A phenylalanine closes the modelled chain of D-aminoacyl-tRNA deacylase from Clostridium beijerinckii, placing an aromatic ring at the edge of the site addressed here by a 73-residue minibinder.

Target sequence: MRAVVQRVSSSSVCVDGDIIGEIGVGFNVLIGISKDDTFEDLKYIKDKIINLRVFHDENDKMNLSLLDIKGEILVISQFTLYGDCRKGRRPNFMEAQGGEEAKKLYEEFLDLLKTSNLKVECGEFGADMKVKINNDGPVTILLDSKRNF

Starting binder sequence: GNPDDEYRVSIELRAKGVTRTFDYVIKERELTQATFAALLVNAGREFRELVDADDDDPDALIVDANITAEKLN

Predicted structure:
């Protein structure tokens, strides 16, 4: 499982002109699900997202986690995180999980995040989504549950 | 514009005093958030080889990322 995590002051997702998810301070999270992903991969990414110390404390040090600040999470499914550009200019998506299997794991991941008791908002799986991201920093975190970063 | 027009997408990653720019050529119809996310992940995998692991989170890559696109003639 791969994630692109962006620290935001706010973020929202729009489908067909309607905002369907919106957060304040926290993370905008793009996730990609691979064919090999299991519950262990979902748990790894969830635990990283909620525990990474990338928010500033009173002394302007990145010592606080999303949990510490009670931050919010917007989750966007993005299969293209498994794009392979190593062979040229165009991504190859053969490692990406597709269809109903990916949607099932996506929904399980959302359920895992909700166990944190933080506000979790999401997009619509498989939809043409327009995501507005107000970066705070910027701070971008790249995660791979197979540890290929 | 013409959807077959080509763009150079440049992804600049900065961390731990290292800066690198990764260039990709894509078509105008591919100038989407989905494509930029894919390119960012690929650039990040290459960039990881250039920087030391984070002591607090050795499996995460924490960067300042800047993405630009320029139309090719």
């Amino acid at each position: 499982m791969r994630a692109v995590v962006q620290r935001v002051s706010s973020s929202s997702v729009c489908v067909d002109g309607d905002i369907i998810g919106e957060i304040g301070v926290g993370f905008n999270v793009l996730i990609g699900i691979s064919k090999d992903d299991t519950f262990e991969d979902l748990k790894y990414i969830k635990d990283k997202i909620i525990n990474l110390r990338v928010f500033h404390d009173e002394n302007d040090k990145m010592n606080l986690s999303l949990l510490d600040i009670k931050g919010e999470i917007l989750v966007i499914s993005q299969f293209t995180l498994y794009g392979d550009c190593r062979k040229g200019r165009r991504p190859n998506f053969m490692e990406a999980q597709g269809g109903e299997e990916a949607k099932k794991l996506y929904e399980e991941f959302l359920d895992l995040l909700k166990t944190s008791n933080l506000k979790v908002e999401c997009g619509e799986f498989g939809a043409d989504m327009k995501v507005k991201i107000n970066n705070d920093g910027p701070v971008t975190i790249l995660l791979d549950s197979k540890r290929n970063f | 514009g013409n959807p077959d027009d080509e763009y150079r997408v440049s992804i600049e990653l900065r961390a731990k005093g290292v800066t690198r720019t990764f260039d990709y050529v894509i078509k105008e119809r591919e100038l989407t958030q989905a494509t930029f996310a894919a390119l960012l992940v690929n650039a990040g995998r290459e960039f990881r080889e250039l920087v030391d692991a984070d002591d607090d989170d050795p499996d995460a890559l924490i960067v300042d990322a800047n993405i630009t696109a320029e139309k090719l003639n």

All structures and changes in binding described below are computed, and none has been checked by experiment.

The starting binder meets the target mainly through helix 1 and strand 3. The helix runs past the target's V131, T80, L81 and C85 toward that last residue, F149. In the strand, binder L61 and V63 form backbone hydrogen bonds with target L142 and T140, joining the two proteins edge to edge.

## Mutant 1: D64I

Binder D64, in strand 3, only grazes the target's P138. What D64I is predicted to do to binding is weaken it greatly, and the starting design is kept. The mutant cannot be placed reliably on the target. So faint an original contact does not explain the loss, although swapping a charge for a branched hydrocarbon may disturb the neighbouring strand pairing.

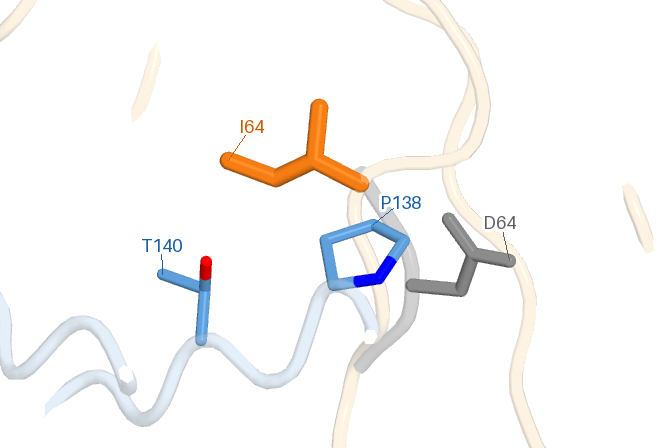
D64I beside target P138 and T140, with the old side chain in gray, the new one in orange and target residues in blue. Dashes in these pictures mark polar contacts in a single prediction; the text counts only contacts that most of the models share.

## Mutant 2: A34N

In helix 1, binder A34 rests against target T80 and hydrogen-bonds to it through the backbone. The A34N mutant's predicted affinity sinks below that of the starting design. Asparagine keeps both interactions and adds a hydrogen bond to target Q78. That bond may not repay the cost of stripping water from an amide, and asparagine also suits a helix less well than alanine.

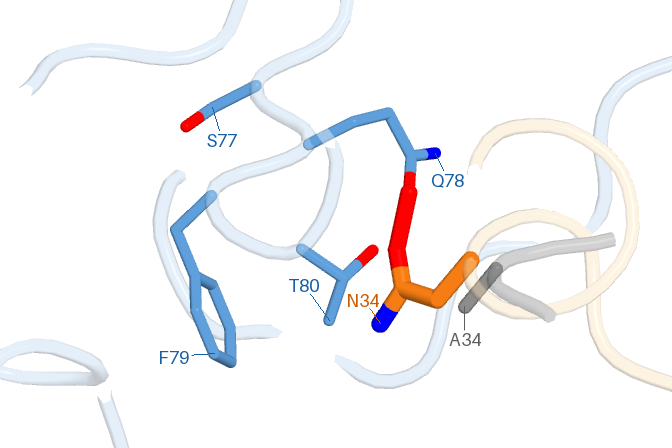
A34N with target S77, Q78, F79 and T80.

## Mutant 3: A38R

One turn along the helix, binder A38 also lies against target T80. For the A38R mutant, the computed strength of binding shrinks. Arginine reaches beyond T80 to the target's G83, C85 and P91, but binder A34 loses its close fit with T80. The long side chain may wedge the helix away from a surface that alanine lets it approach.

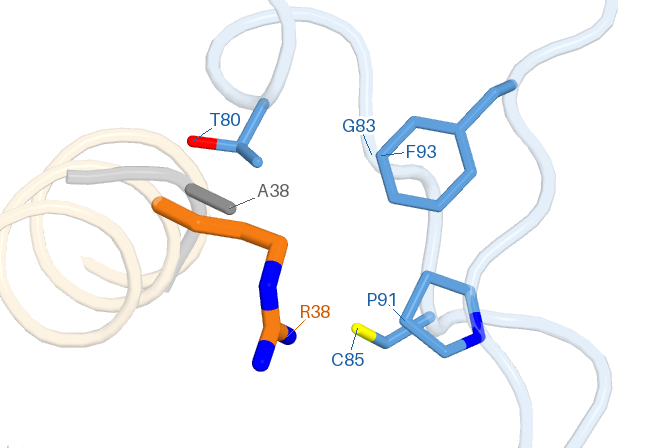
A38R with target T80, G83, C85, P91 and F93.

## Mutant 4: D59G

Binder D59, in the loop before strand 3, hydrogen-bonds to target Y44 and touches both Y44 and R147. What D59G does to modelled binding is strengthen it, making this the best design so far.

Glycine gives up those contacts and forms a backbone-to-backbone hydrogen bond with target D144. Elsewhere, binder D57 settles against Y44, and binder Q33 gains a hydrogen bond to the backbone of target V131. Removing a negative charge near D144 plausibly lets the loop extend the strand pairing.

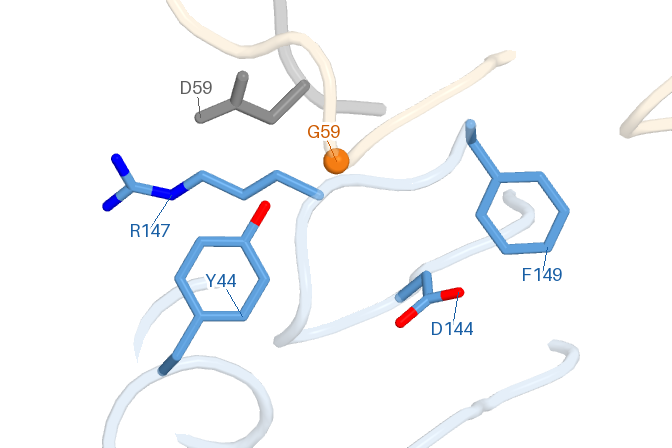
D59G with target Y44, D144, R147 and F149.

## Mutant 5: L50V

Binder L50 belongs to helix 1 and has no lasting contact with the target. The L50V mutant's predicted affinity stays about level with the best design so far, and the change is not kept. Valine makes no steady contact either. Binder V41 loses touch with target F149, apparently at little cost.

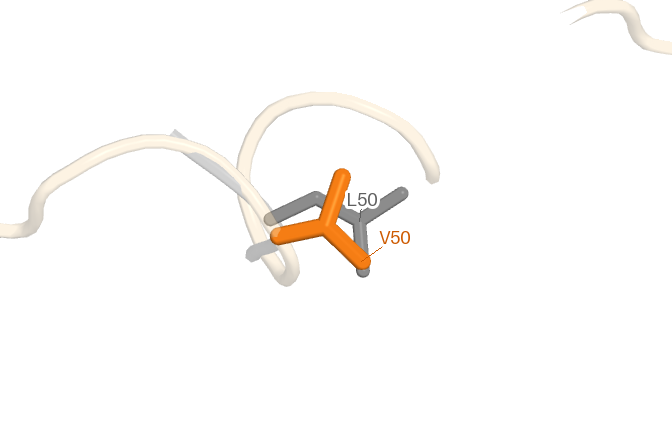
L50V, with no target residue near enough to be drawn.

## Mutant 6: R45Q

Binder R45, in helix 1, lies against target F149 and R2, bringing like charges together. For the R45Q mutant, the computed strength of binding persists, and D59G remains the best design so far. Glutamine retains the F149 contact and no longer meets R2. Relieving the apparent repulsion is thus not enough by itself, perhaps because some packing goes with it.

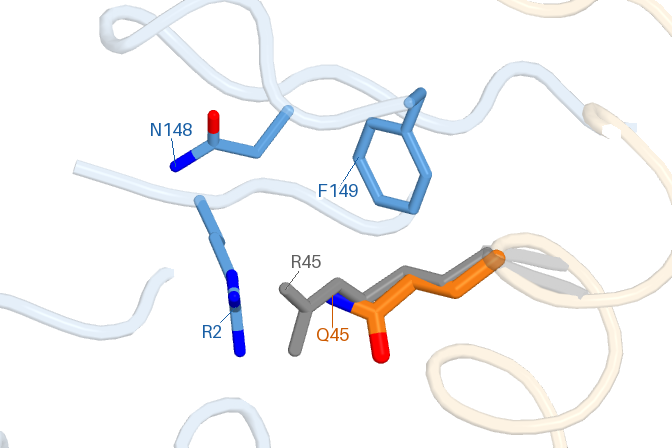
R45Q with target R2, N148 and F149.

## Mutant 7: N42E

From helix 1, binder N42 hydrogen-bonds to the backbone of target G83 and C85 and leans on C85. What N42E is expected to do to binding is leave it much as it is, so the change is set aside. Glutamate still touches C85 but makes neither hydrogen bond. These bonds may be worth little more than the bonds to water that would replace them.

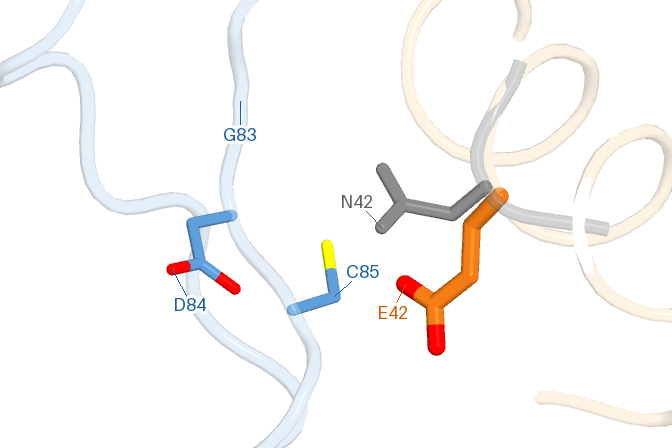
N42E with target G83, D84 and C85.

## Mutant 8: L39N

Binder L39, also in helix 1, sits against target C85. The L39N mutant's predicted affinity falls below the best design so far. Asparagine only brushes C85, while binder Q33 picks up a contact with target L30 and loses its hydrogen bond to V131. A short polar side chain probably covers the cysteine less well than leucine, and the helix may shift in response.

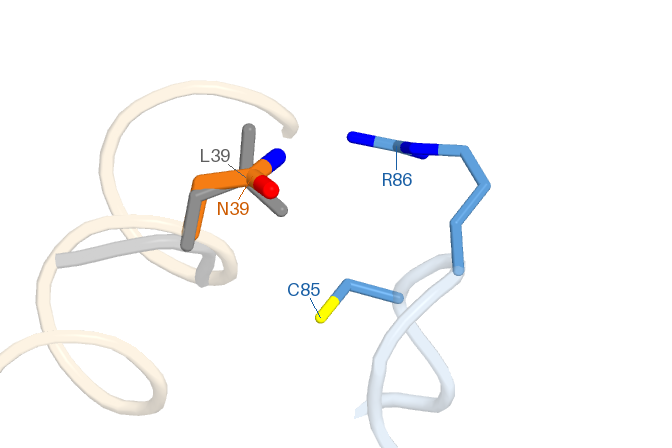
L39N with target C85 and R86.

## Mutant 9: E6S

Binder E6, in strand 1, makes only glancing contact with target R89. For the E6S mutant, the modelled strength of binding holds roughly steady, and the change is not adopted. Serine has no persistent target contact. Opposite charges that meet so loosely, probably in water, appear to contribute little.

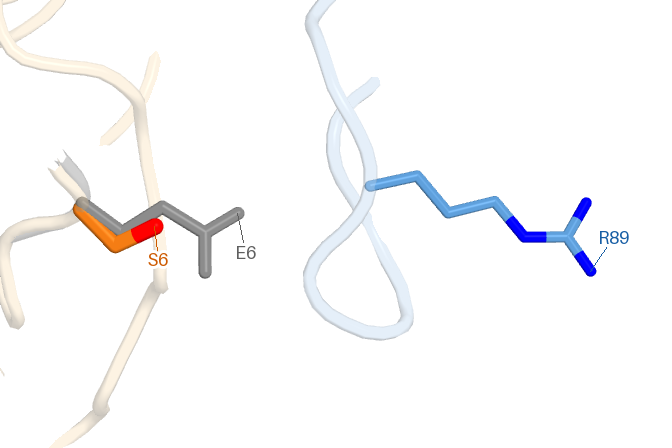
E6S with target R89.

## Mutant 10: Q33P

In the best design so far, binder Q33 in helix 1 lies against target V131 and hydrogen-bonds to its backbone. What Q33P does to predicted binding is weaken it severely. Proline holds no steady contact with the target, and binder V41 comes away from target L81. Proline cannot reproduce glutamine's reach or hydrogen bonding, and its ring may also alter how the helix sits.

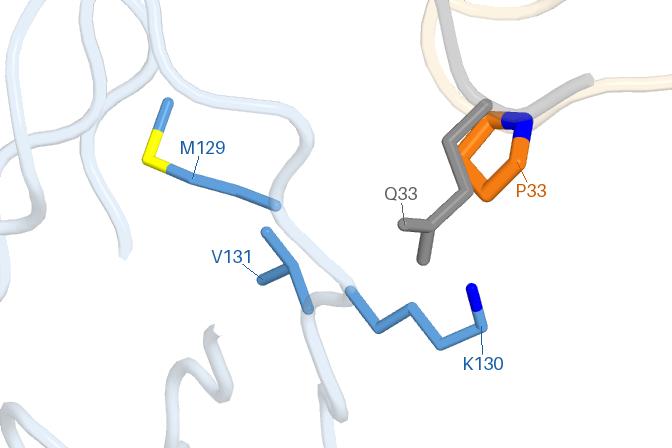
Q33P with target M129, K130 and V131.

## Mutant 11: N42Q

This change lengthens binder N42, the amide that touches target C85 and bonds to the backbone of G83 and C85. The N42Q mutant's computed affinity stays close to the best design so far, which is retained. Glutamine abandons those interactions and rests against target R86. Together with N42E, this suggests that the position does not depend on a particular hydrogen-bond pattern.

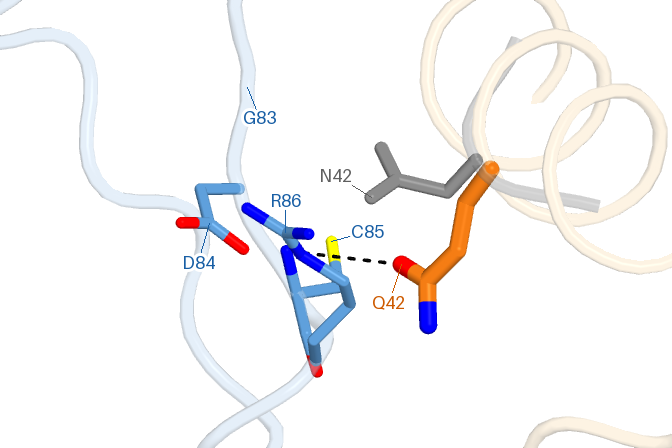
N42Q with target G83, D84, C85 and R86.

## Mutant 12: A37V

Binder A37 points from helix 1 toward target L30, Q78, T80 and L81, touching them only lightly. For the A37V mutant, the predicted strength of binding declines. Valine presses on L30 and L81, but binder Q33 loses its hydrogen bond to V131. What looks like an empty pocket may have too little room for a branched side chain unless the helix moves.

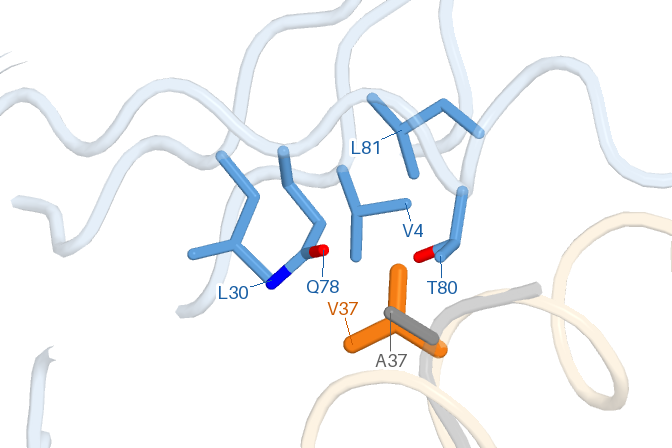
A37V with target V4, L30, Q78, T80 and L81.

## Mutant 13: E30D

Binder E30, in the loop before helix 1, forms a salt bridge with target R90. What E30D does to computed binding is leave it essentially unchanged, and glutamate stays. The shorter aspartate scarcely reaches R90, so this salt bridge seems to add little.

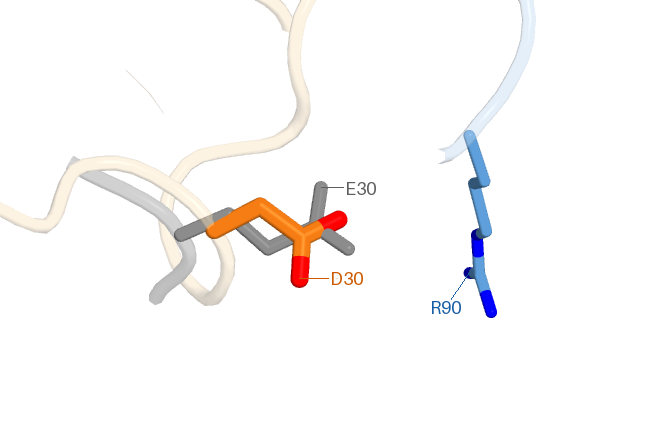
E30D with target R90.

## Mutant 14: R45L

Here a hydrocarbon replaces binder R45, which touches target F149 and the like-charged R2. The R45L mutant's predicted affinity rises above that of D59G, and R45L/D59G becomes the best design so far.

Leucine nestles against target N148 and F149. Binder L61 also reaches F149, E46 meets target R86, and the backbone of P58 bonds to target Y44. Meanwhile binder V41 leaves F149 and D57 leaves Y44. Since glutamine removed the same charge without a gain, the benefit probably comes from a nonpolar partner for the aromatic ring, perhaps helped by leucine's preference for helices.

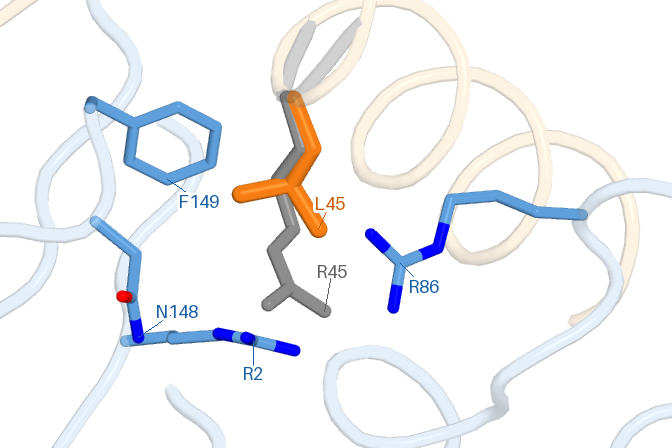
R45L with target R2, R86, N148 and F149.

## Mutant 15: R48E

Binder R48, in helix 1, lies along target F149 and hydrogen-bonds to its backbone. For the R48E mutant, the expected strength of binding drops. Glutamate still touches F149 but loses the hydrogen bond, and binder N42 parts from target D84. Because F149 ends the chain, its terminal carboxylate would plausibly attract arginine and repel glutamate.

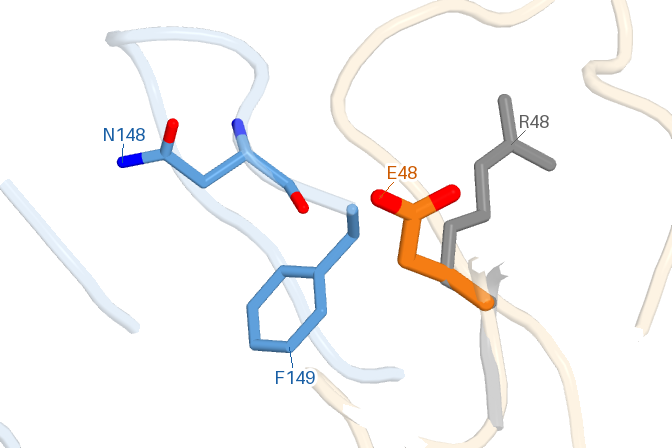
R48E with target N148 and F149.

## Mutant 16: A37L

Leucine now takes the place of binder A37, in light contact with target L30, Q78, T80 and L81. What A37L is predicted to do to binding is weaken it sharply. Leucine pushes against L30 and Q78, while binder Q33 loses its bond to V131 and E46 separates from target R86. Both valine and leucine disrupt the Q33 bond, and the larger residue fares worse, which points to crowding.

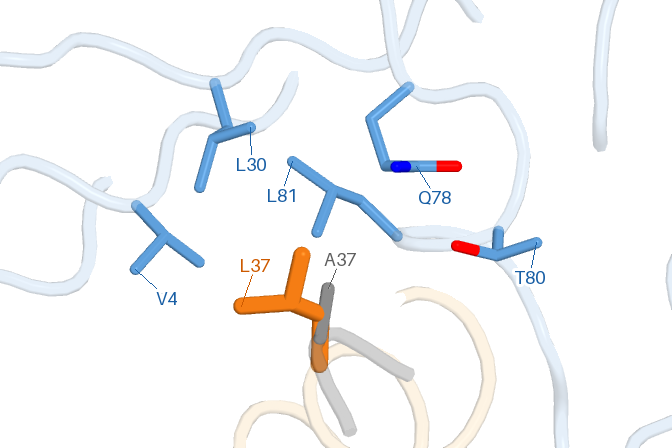
A37L with target V4, L30, Q78, T80 and L81.

## Mutant 17: G59R

In the best design so far, binder G59 makes backbone-to-backbone hydrogen bonds with target D144 and F149. The G59R mutant's modelled affinity climbs above that design's, and the change is kept.

Arginine preserves the D144 bond, though not the one to F149. It also lies against target Y44, S145 and R147 and hydrogen-bonds to the backbone of S145. Binder V41 returns to F149 and D57 to Y44, while binder N42, L45 and E46 lose contact with target D84, N148 and R86, respectively. Glycine's advantage therefore seems to lie less in its flexibility than in the absence of aspartate. Arginine appears to allow the same pairing with D144 while adding contacts of its own.

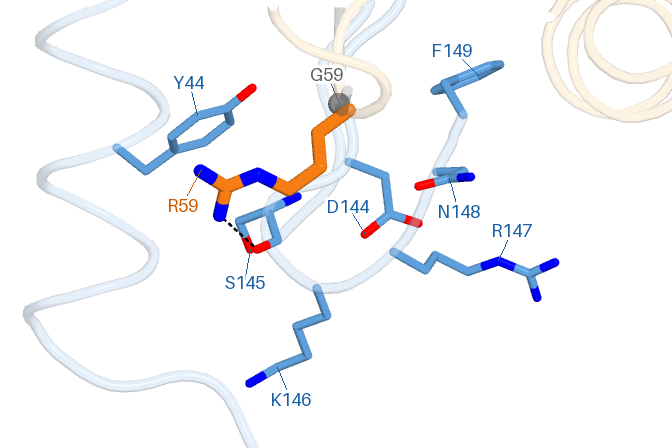
G59R with target Y44, D144, S145, R147 and F149.

## What the target asks of a binder

The best design overall is R45L/D59R relative to the start, with position 59 reached by way of glycine. Its complex is modelled with confidence, and it is predicted to bind far more strongly than the starting design.

Final binder sequence: GNPDDEYRVSIELRAKGVTRTFDYVIKERELTQATFAALLVNAGLEFRELVDADDDDPRALIVDANITAEKLN

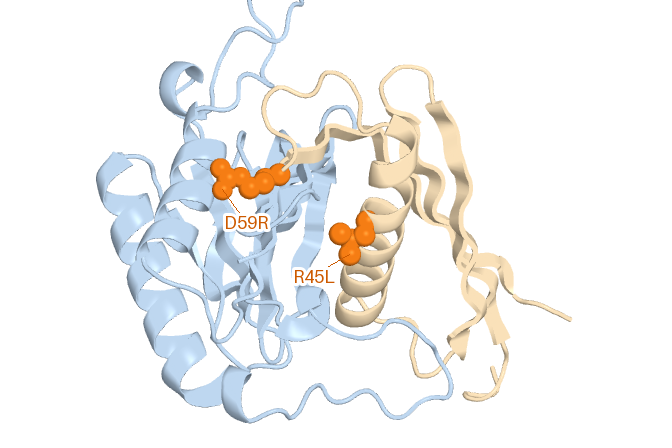
The whole final complex, with the target in pale blue, the binder in pale orange and the side chains that differ from the start as orange spheres.

The predictions favor a binder that pairs its backbone with target T140, L142 and D144, here through V63, L61 and R59. At position 59 they prefer arginine to glycine, and glycine to aspartate. Around target F149 they favor leucine at binder position 45 and arginine over glutamate at 48, with V41 and L61 completing a nonpolar surround. Binder L40 and I62 cover target L142 and I141, although neither was varied.

Along helix 1, the predictions favor alanine at 34, 37 and 38, where the binder passes close to target T80. Glutamine at 33 suits the backbone of target V131, and leucine at 39 suits C85. Binder positions 6, 30, 42 and 50 tolerate the substitutions tried. The changes predicted to be most worth avoiding are proline at 33, isoleucine in place of D64, and added bulk on the helix face near T80, above all at 37.